Biochemist: The target is the YopX protein from Janthinobacterium, possibly just one domain of it, and the binder is a nanobody.

Target sequence: MTASIVAATFIASEGEYLEAVIEVGGQRLHVMDEFGGAQMAAGTQVQLELWPMPGELDDWDAIFRANPGREQGLRRLDGWRYLALGVVTQVDPVICDCGLLQLENPFTTHDARCVGAYVGVTVARLDACLA

Starting nanobody: QVQLVETGGGLVQPGGSLRLSCTASGFTVGESGMNWVRQAPGKGLEWLSGISPDDGRTYYVDSVKGRFTISRDNAKNTLYLQMNSLQPDDTAVYFCAREVKRTGSEPKIEIYWGQGTQVTVSS

Predicted starting complex, target first:
Amino acid sequence: MTASIVAATFIASEGEYLEAVIEVGGQRLHVMDEFGGAQMAAGTQVQLELWPMPGELDDWDAIFRANPGREQGLRRLDGWRYLALGVVTQVDPVICDCGLLQLENPFTTHDARCVGAYVGVTVARLDACLA
Amino acid sequence: QVQLVETGGGLVQPGGSLRLSCTASGFTVGESGMNWVRQAPGKGLEWLSGISPDDGRTYYVDSVKGRFTISRDNAKNTLYLQMNSLQPDDTAVYFCAREVKRTGSEPKIEIYWGQGTQVTVSS
Repeated sequence: MTASIVAATFIASEGEYLEAVIEVGGQRLHVMDEFGGAQMAAGTQVQLELWPMPGELDDWDAIFRANPGREQGLRRLDGWRYLALGVVTQVDPVICDCGLLQLENPFTTHDARCVGAYVGVTVARLDACLA
Repeated sequence: QVQLVETGGGLVQPGGSLRLSCTASGFTVGESGMNWVRQAPGKGLEWLSGISPDDGRTYYVDSVKGRFTISRDNAKNTLYLQMNSLQPDDTAVYFCAREVKRTGSEPKIEIYWGQGTQVTVSS
């Protein structure tokens, strides 16, 4: 799994233990705080690595059906979970460009025709640490 | 050895109909999630429709709902796409796709595709 480096603004510590809210590119993200956010003032700007933790494979057809709108981004599901919506940009390894995240091998294929396909993949949690 | 072969494409006038077939070998079509996708010239793949394994629930992208019907015939090991009210924007290569969830020590999703069949909608 490759980390995505983001410029973030710390907003708050709230919700579950170690749950932080950060703002990246105008979007609020709920992340696991591994960067000392609880000791920061709201509005502090930091460079963070975002590490997507893999979700369980819950549905045989979720990967294609999950992104019929051909979107790139993150949609919060519940708790710590996100639906990562993206487009496949390469195979071997599969890279899925979800905007501010890139996912490595969220699924596998050797068939290059998958490049350009829009997919959705569940992310169990985003972990954030100092870049 | 998994193989998927699409047939039934061709040239049709706007408002016309076509039925695509996808004959599977190396697996039973009812045991996997099966999908129809298409690729228009210069564009990426677009998911159109899926049918679930076993119970056969069907799903459609909004732009084809009501015009396209996915179905399968397990005895012939064949997936179908009935396409009605075709428009020029439906011009594309159509592929069937098998989406397989592998379980075990390294769970993963594997995707298999056919070679595709050309559909051209033109007056």

Where is the site?

Structural biologist: Mostly on target loops, including W60 to R65 and N105 to T109, plus helical R113 and C114 and a strand around A117. Numbering runs sequentially along each chain, without an antibody scheme. All structures and binding changes here are computed predictions, not observations.

Biochemist: Binder E99, in CDR3, lies against target W60, D61 and I63. What does E99->F do?

Structural biologist: Predicted binding is essentially unchanged. The ring meets target D61 and F64, but binder I109 loses its backbone hydrogen bond to target T108, perhaps offsetting any gain.

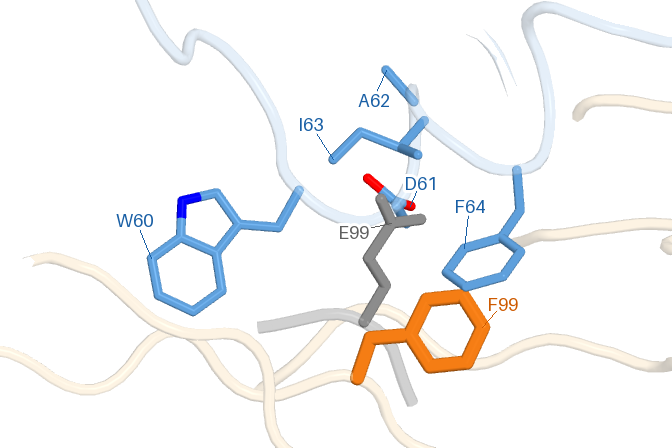
E99->F near target W60, D61 and F64, with the old side chain gray, the new one orange and target residues blue. Each close-up shows one of several predicted models, with close polar atoms joined by dashes; a bond that most other predictions lack is treated as absent in the text.

Biochemist: And E99->N, P107->L and I109->Q? Binder P107 grazes target L57, while I109 rests on target L57, I63 and F107.

Structural biologist: That variant is predicted to bind worse and has no reliable pose. Putting a polar amide among those hydrophobic residues may contribute.

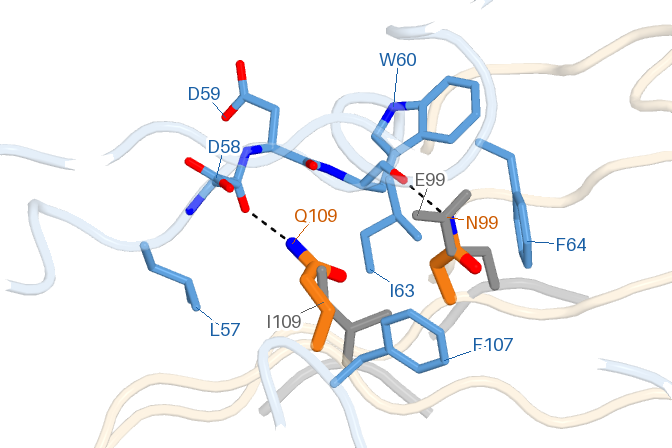
I109->Q and E99->N beside target L57, W60, I63 and F107.

Biochemist: What about E99->I with I109->D, at two of those positions?

Structural biologist: The modelled interaction gets weaker, and the binder's placement is uncertain. Burying a charge at 109 is a plausible cost, though the edits aren't separated.

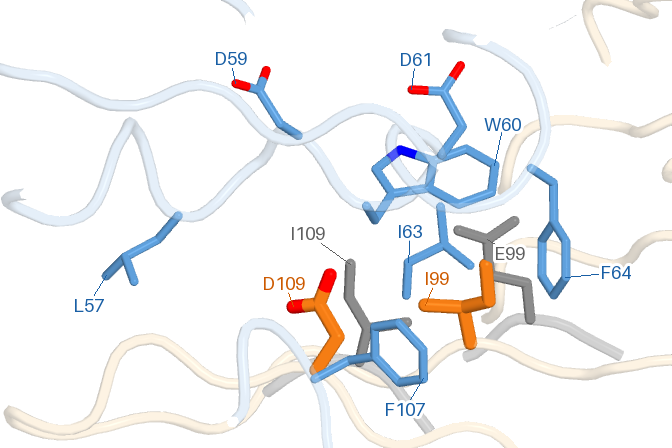
I109->D and E99->I near target W60, I63 and F107.

Biochemist: Suppose the pair is E99->F and I109->L?

Structural biologist: Predicted binding stays about level. Leucine contacts target W60 and F107 and keeps the backbone bond to T108, suggesting that another aliphatic side chain can serve here.

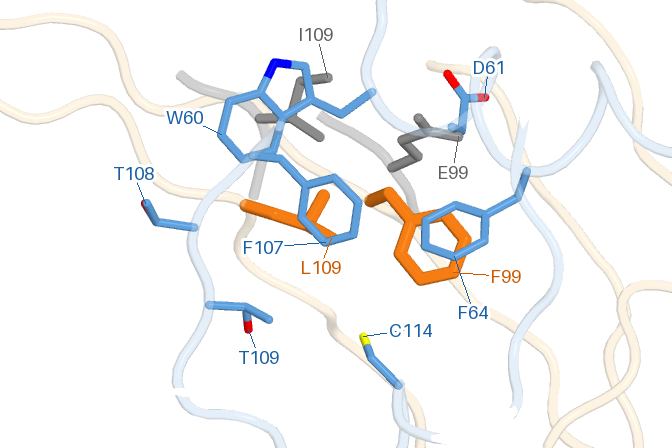
I109->L and E99->F by target W60, F64 and F107, with the old binder laid onto the new pose.

Biochemist: Binder G33, in CDR1, has no steady contact, and I111 sits against target F64 and F107. How do G33->W, E99->Y and I111->K fare?

Structural biologist: They are predicted to destabilize the complex greatly, leaving no dependable pose. Lysine probably suits those aromatic neighbours poorly, but either new ring could also interfere.

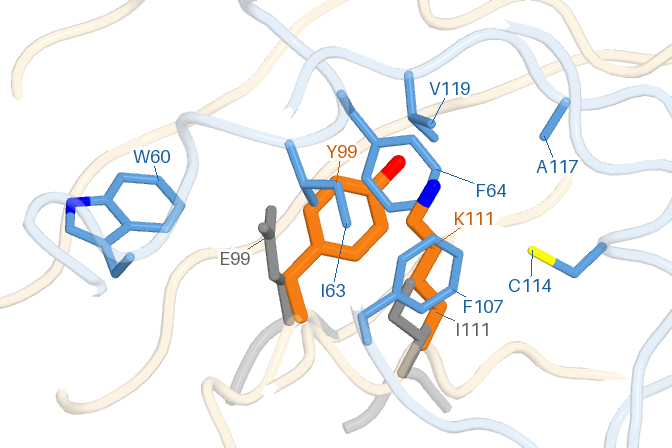
E99->Y and I111->K near target W60, F64 and F107, with the variant laid onto the earlier design's pose.

Biochemist: What of G33->A together with E99->N and I109->Q?

Structural biologist: It is a far poorer predicted binder, and its contacts can't be assigned. It shares both amide edits with an earlier weakened variant, which casts suspicion on that pair.

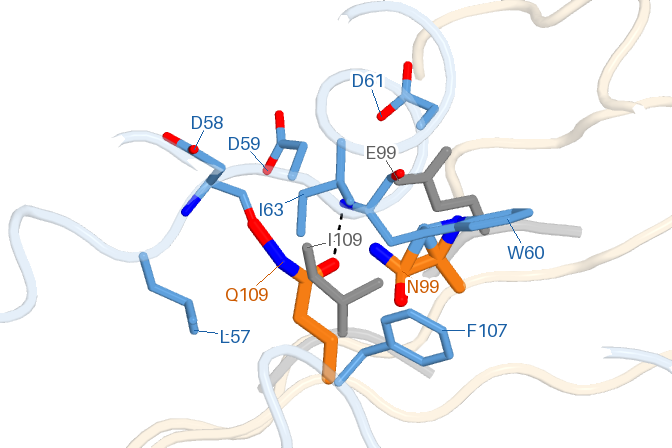
I109->Q and E99->N among target L57, W60, I63 and F107.

Biochemist: And G33->A with E106->Y in CDR3? Neither original residue touches the target consistently.

Structural biologist: The modelled interaction hardly changes. Alanine brushes target A62 and tyrosine reaches P54, but binder I109 leaves target L57 and I63, possibly an even trade. The start remains the best design so far.

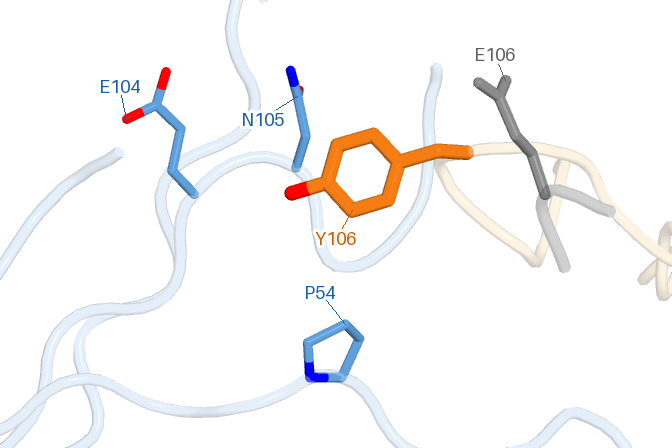
E106->Y near target P54, E104 and N105, with the old binder laid onto the new pose.

Biochemist: What does G33->D do alone, at that same glycine?

Structural biologist: It is predicted to strengthen binding, giving the best design so far. Aspartate lies against target A62 and forms a salt bridge with R65, so charge pairing is the likely benefit.

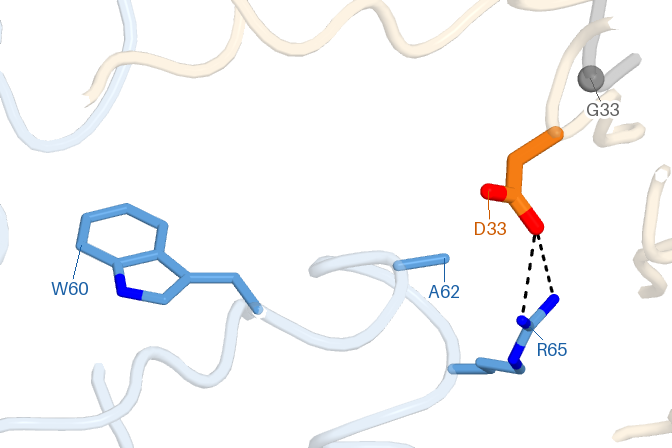
G33->D beside target W60, A62 and R65.

Biochemist: In that design, binder S52 in CDR2 skims target R65. Binder E99 touches target A62 and F64 and hydrogen-bonds to the I63 and F64 backbone, while binder K101 touches target W60 and bonds to its backbone. What about S52->R, E99->S and K101->N?

Structural biologist: The modelled interaction gets much weaker. Arginine pairs with target D59 and D61, serine meets W60, and asparagine contacts L57 and D59. However, the binder shifts and its D33 loses target R65, so the new salt bridges apparently don't repay the rearrangement.

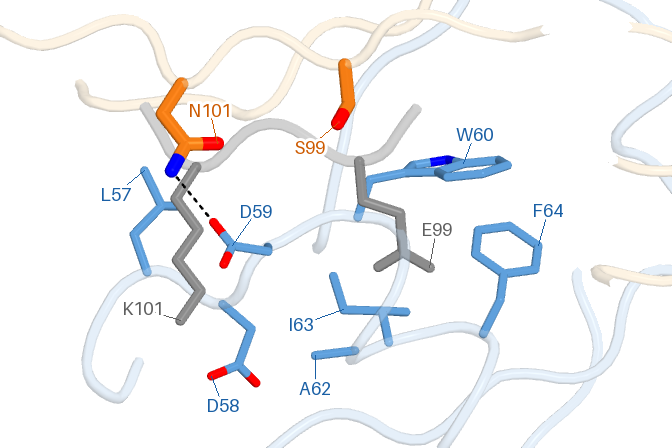
K101->N and E99->S near target L57, D59, W60 and F64.

Biochemist: Binder D33 still pairs with target R65 in the best design so far, and V100 has no regular partner. What happens with D33->G, E99->I and V100->T?

Structural biologist: This variant is predicted to bind better and is carried forward, despite giving up the salt bridge. Isoleucine settles against target W60, D61 and F64, while glycine and threonine make only glancing contact. Binder S52 gains a hydrogen bond to target D61, and binder P53 meets target W60. Aliphatic packing against the rings may help, though no edit is isolated.

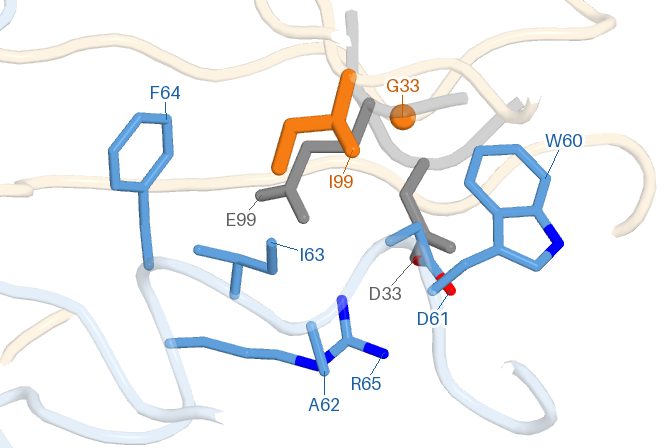
E99->I and D33->G by target W60, D61, F64 and R65.

Biochemist: From there, how about G33->Y, S52->L and T58->I? The glycine grazes target W60 and D61, the serine bonds to D61, and the CDR2 threonine has no steady contact.

Structural biologist: Predicted binding is much the same. Tyrosine rests on target W60 and D61 and bonds to the D61 backbone, perhaps replacing serine's bond. Leucine also touches D61, and isoleucine finds no partner. These edits aren't kept.

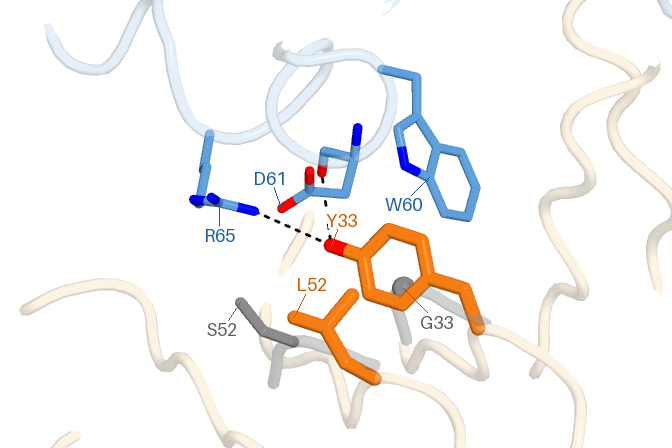
G33->Y and S52->L beside target W60, D61 and R65.

Biochemist: Binder I99 contacts target W60, D61 and F64, while K108 only skims target L57, N105 and T108. What do I99->V and K108->N do?

Structural biologist: They are predicted to stabilize the complex, making this the best design so far. Valine keeps the same partners, and asparagine brushes target E56. Binder K101 gains a salt bridge to E56, and binder P107 meets target N105 and F107. CDR3 may sit more comfortably, through either edit or both.

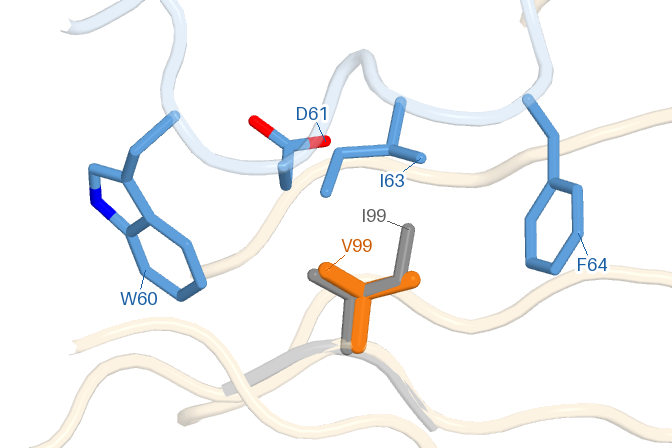
I99->V among target W60, D61, I63 and F64.

Biochemist: With binder G33 near target W60 and D61, and K101 engaging target E56 and W60, what about G33->R and K101->D?

Structural biologist: That pair is predicted to weaken binding sharply. Arginine forms a salt bridge with target D59, but aspartate has no steady contact and the pose moves. Reversing the charge beside target E56 is a likely cost.

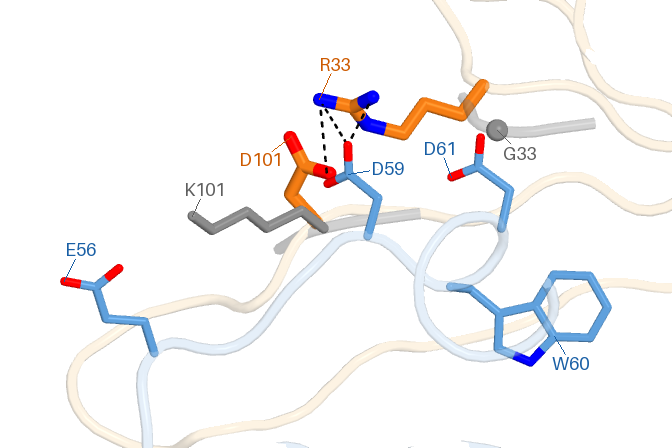
G33->R and K101->D near target E56, D59 and W60.

Biochemist: Binder N35 in CDR1 touches target F64, and P53 in CDR2 touches target W60 and D61. And with N35->S and P53->I?

Structural biologist: The variant is predicted to bind far worse. Serine scarcely reaches target F64, which binder A97 also loses. Isoleucine contacts target D61, adding a backbone hydrogen bond, but misses W60. Looser packing around both rings could explain it.

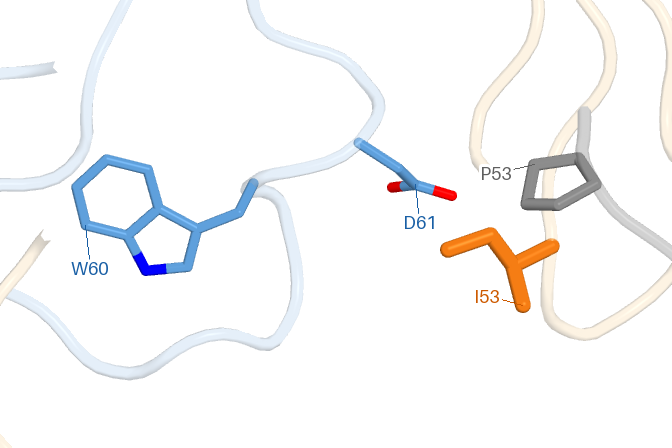
P53->I beside target W60 and D61.

Biochemist: What about N35->F, P107->Q and I109->E? The proline now lies along target N105 to T108, and the isoleucine against target W60, I63 and F107.

Structural biologist: The modelled interaction gets far weaker, with no trustworthy pose. A carboxylate in that hydrophobic patch is suspect, as are crowding at 35 and losing proline's rigidity.

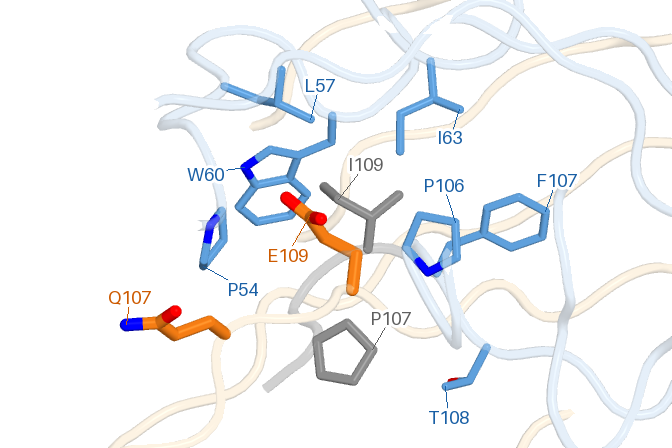
I109->E and P107->Q near target W60, I63, F107 and T108.

Biochemist: Binder I111 rests on target F64 and F107, with backbone bonds to T108 and T109. How does I111->L fare with G33->I, at the lightly touching glycine?

Structural biologist: Together they make a much poorer predicted binder. Leucine keeps both rings but loses the bond to target T109. The new isoleucine meets target W60 and D61, while binder N35 loses target F64. Shape at 111 may matter, since a bulky tyrosine is tolerated at 33 in another variant, but either edit could be responsible.

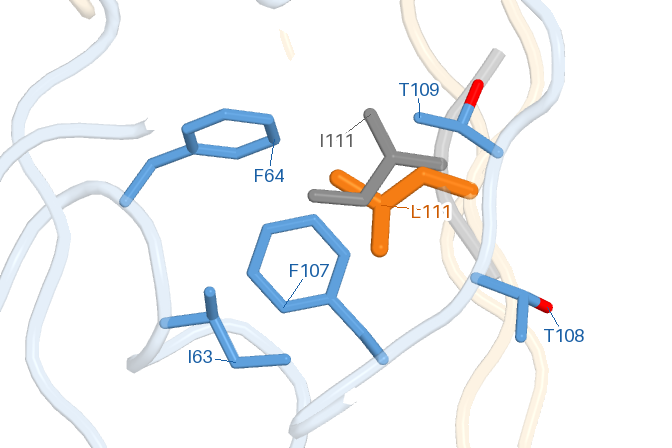
I111->L by target F64, F107, T108 and T109.

Biochemist: And I109->N alone, replacing the side chain on target W60, I63 and F107?

Structural biologist: It is predicted to destabilize the complex severely. Asparagine retains target I63 and the backbone bond to T108 but loses both rings, and binder K101 loses its salt bridge. This suggests that 109 needs hydrophobic packing, consistent with every other variant there.

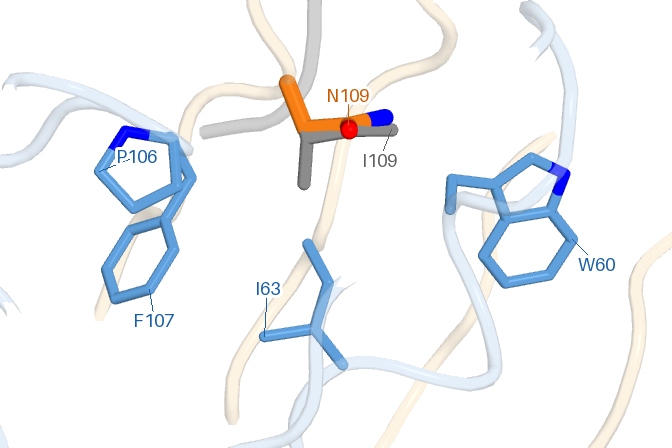
I109->N among target W60, I63 and F107.

Biochemist: Binder E110 only brushes target T108. What does E110->N do?

Structural biologist: It is predicted to weaken binding greatly, although asparagine gains a hydrogen bond to target T108. Elsewhere, binder N35 and P53 lose target F64 and D61, respectively. The local contacts don't explain so large a drop.

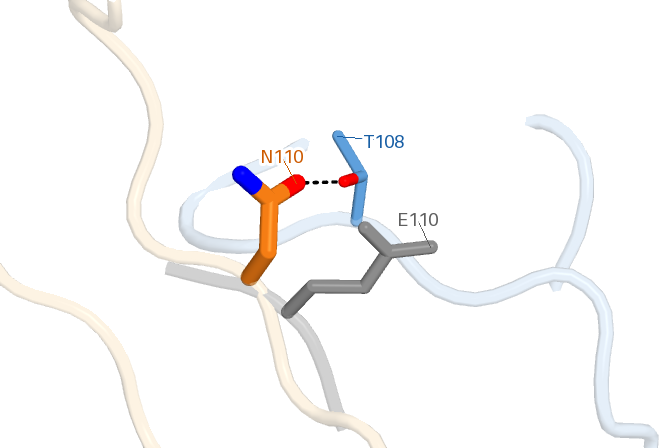
E110->N beside target T108.

Biochemist: Which design is best overall?

Structural biologist: The one differing from the start by E99->V, V100->T and K108->N. It is predicted to bind far better than the start, with a confidently modelled interface.

Its sequence: QVQLVETGGGLVQPGGSLRLSCTASGFTVGESGMNWVRQAPGKGLEWLSGISPDDGRTYYVDSVKGRFTISRDNAKNTLYLQMNSLQPDDTAVYFCARVTKRTGSEPNIEIYWGQGTQVTVSS

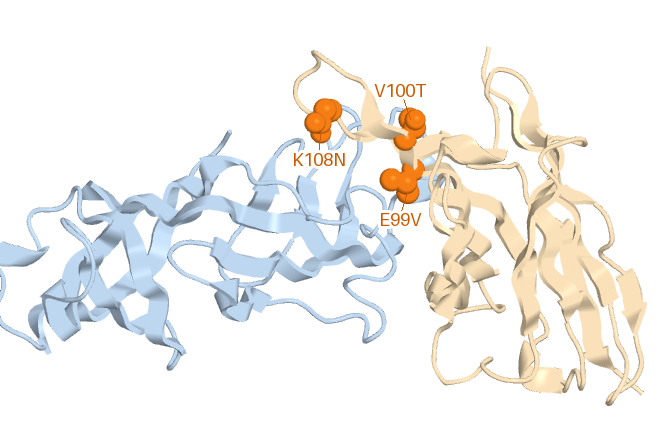
The whole final complex, with the target pale blue, the binder pale orange and side chains that differ from the start as orange spheres.

Biochemist: So what does this target want from a binder?

Structural biologist: The predictions favor aliphatic CDR3 side chains against target W60, I63, F64 and F107: valine or isoleucine at 99, isoleucine or perhaps leucine at 109, and isoleucine at 111. The backbone at 109 and 111 also bonds to target T108. Binder N35, P53 and P107 add packing, and K101 supplies a positive charge for target E56. The framework contributes too, with W47 on target F64 and R65, and W113 on target F64 and C114.

They also favor keeping binder E110, for unclear reasons, and avoiding polar or charged residues at 109. Replacing binder N35, P53, K101 or I111 looks risky, though that evidence comes from combined edits. A new hydrogen bond or salt bridge is not expected to help if it comes at the expense of the surrounding packing.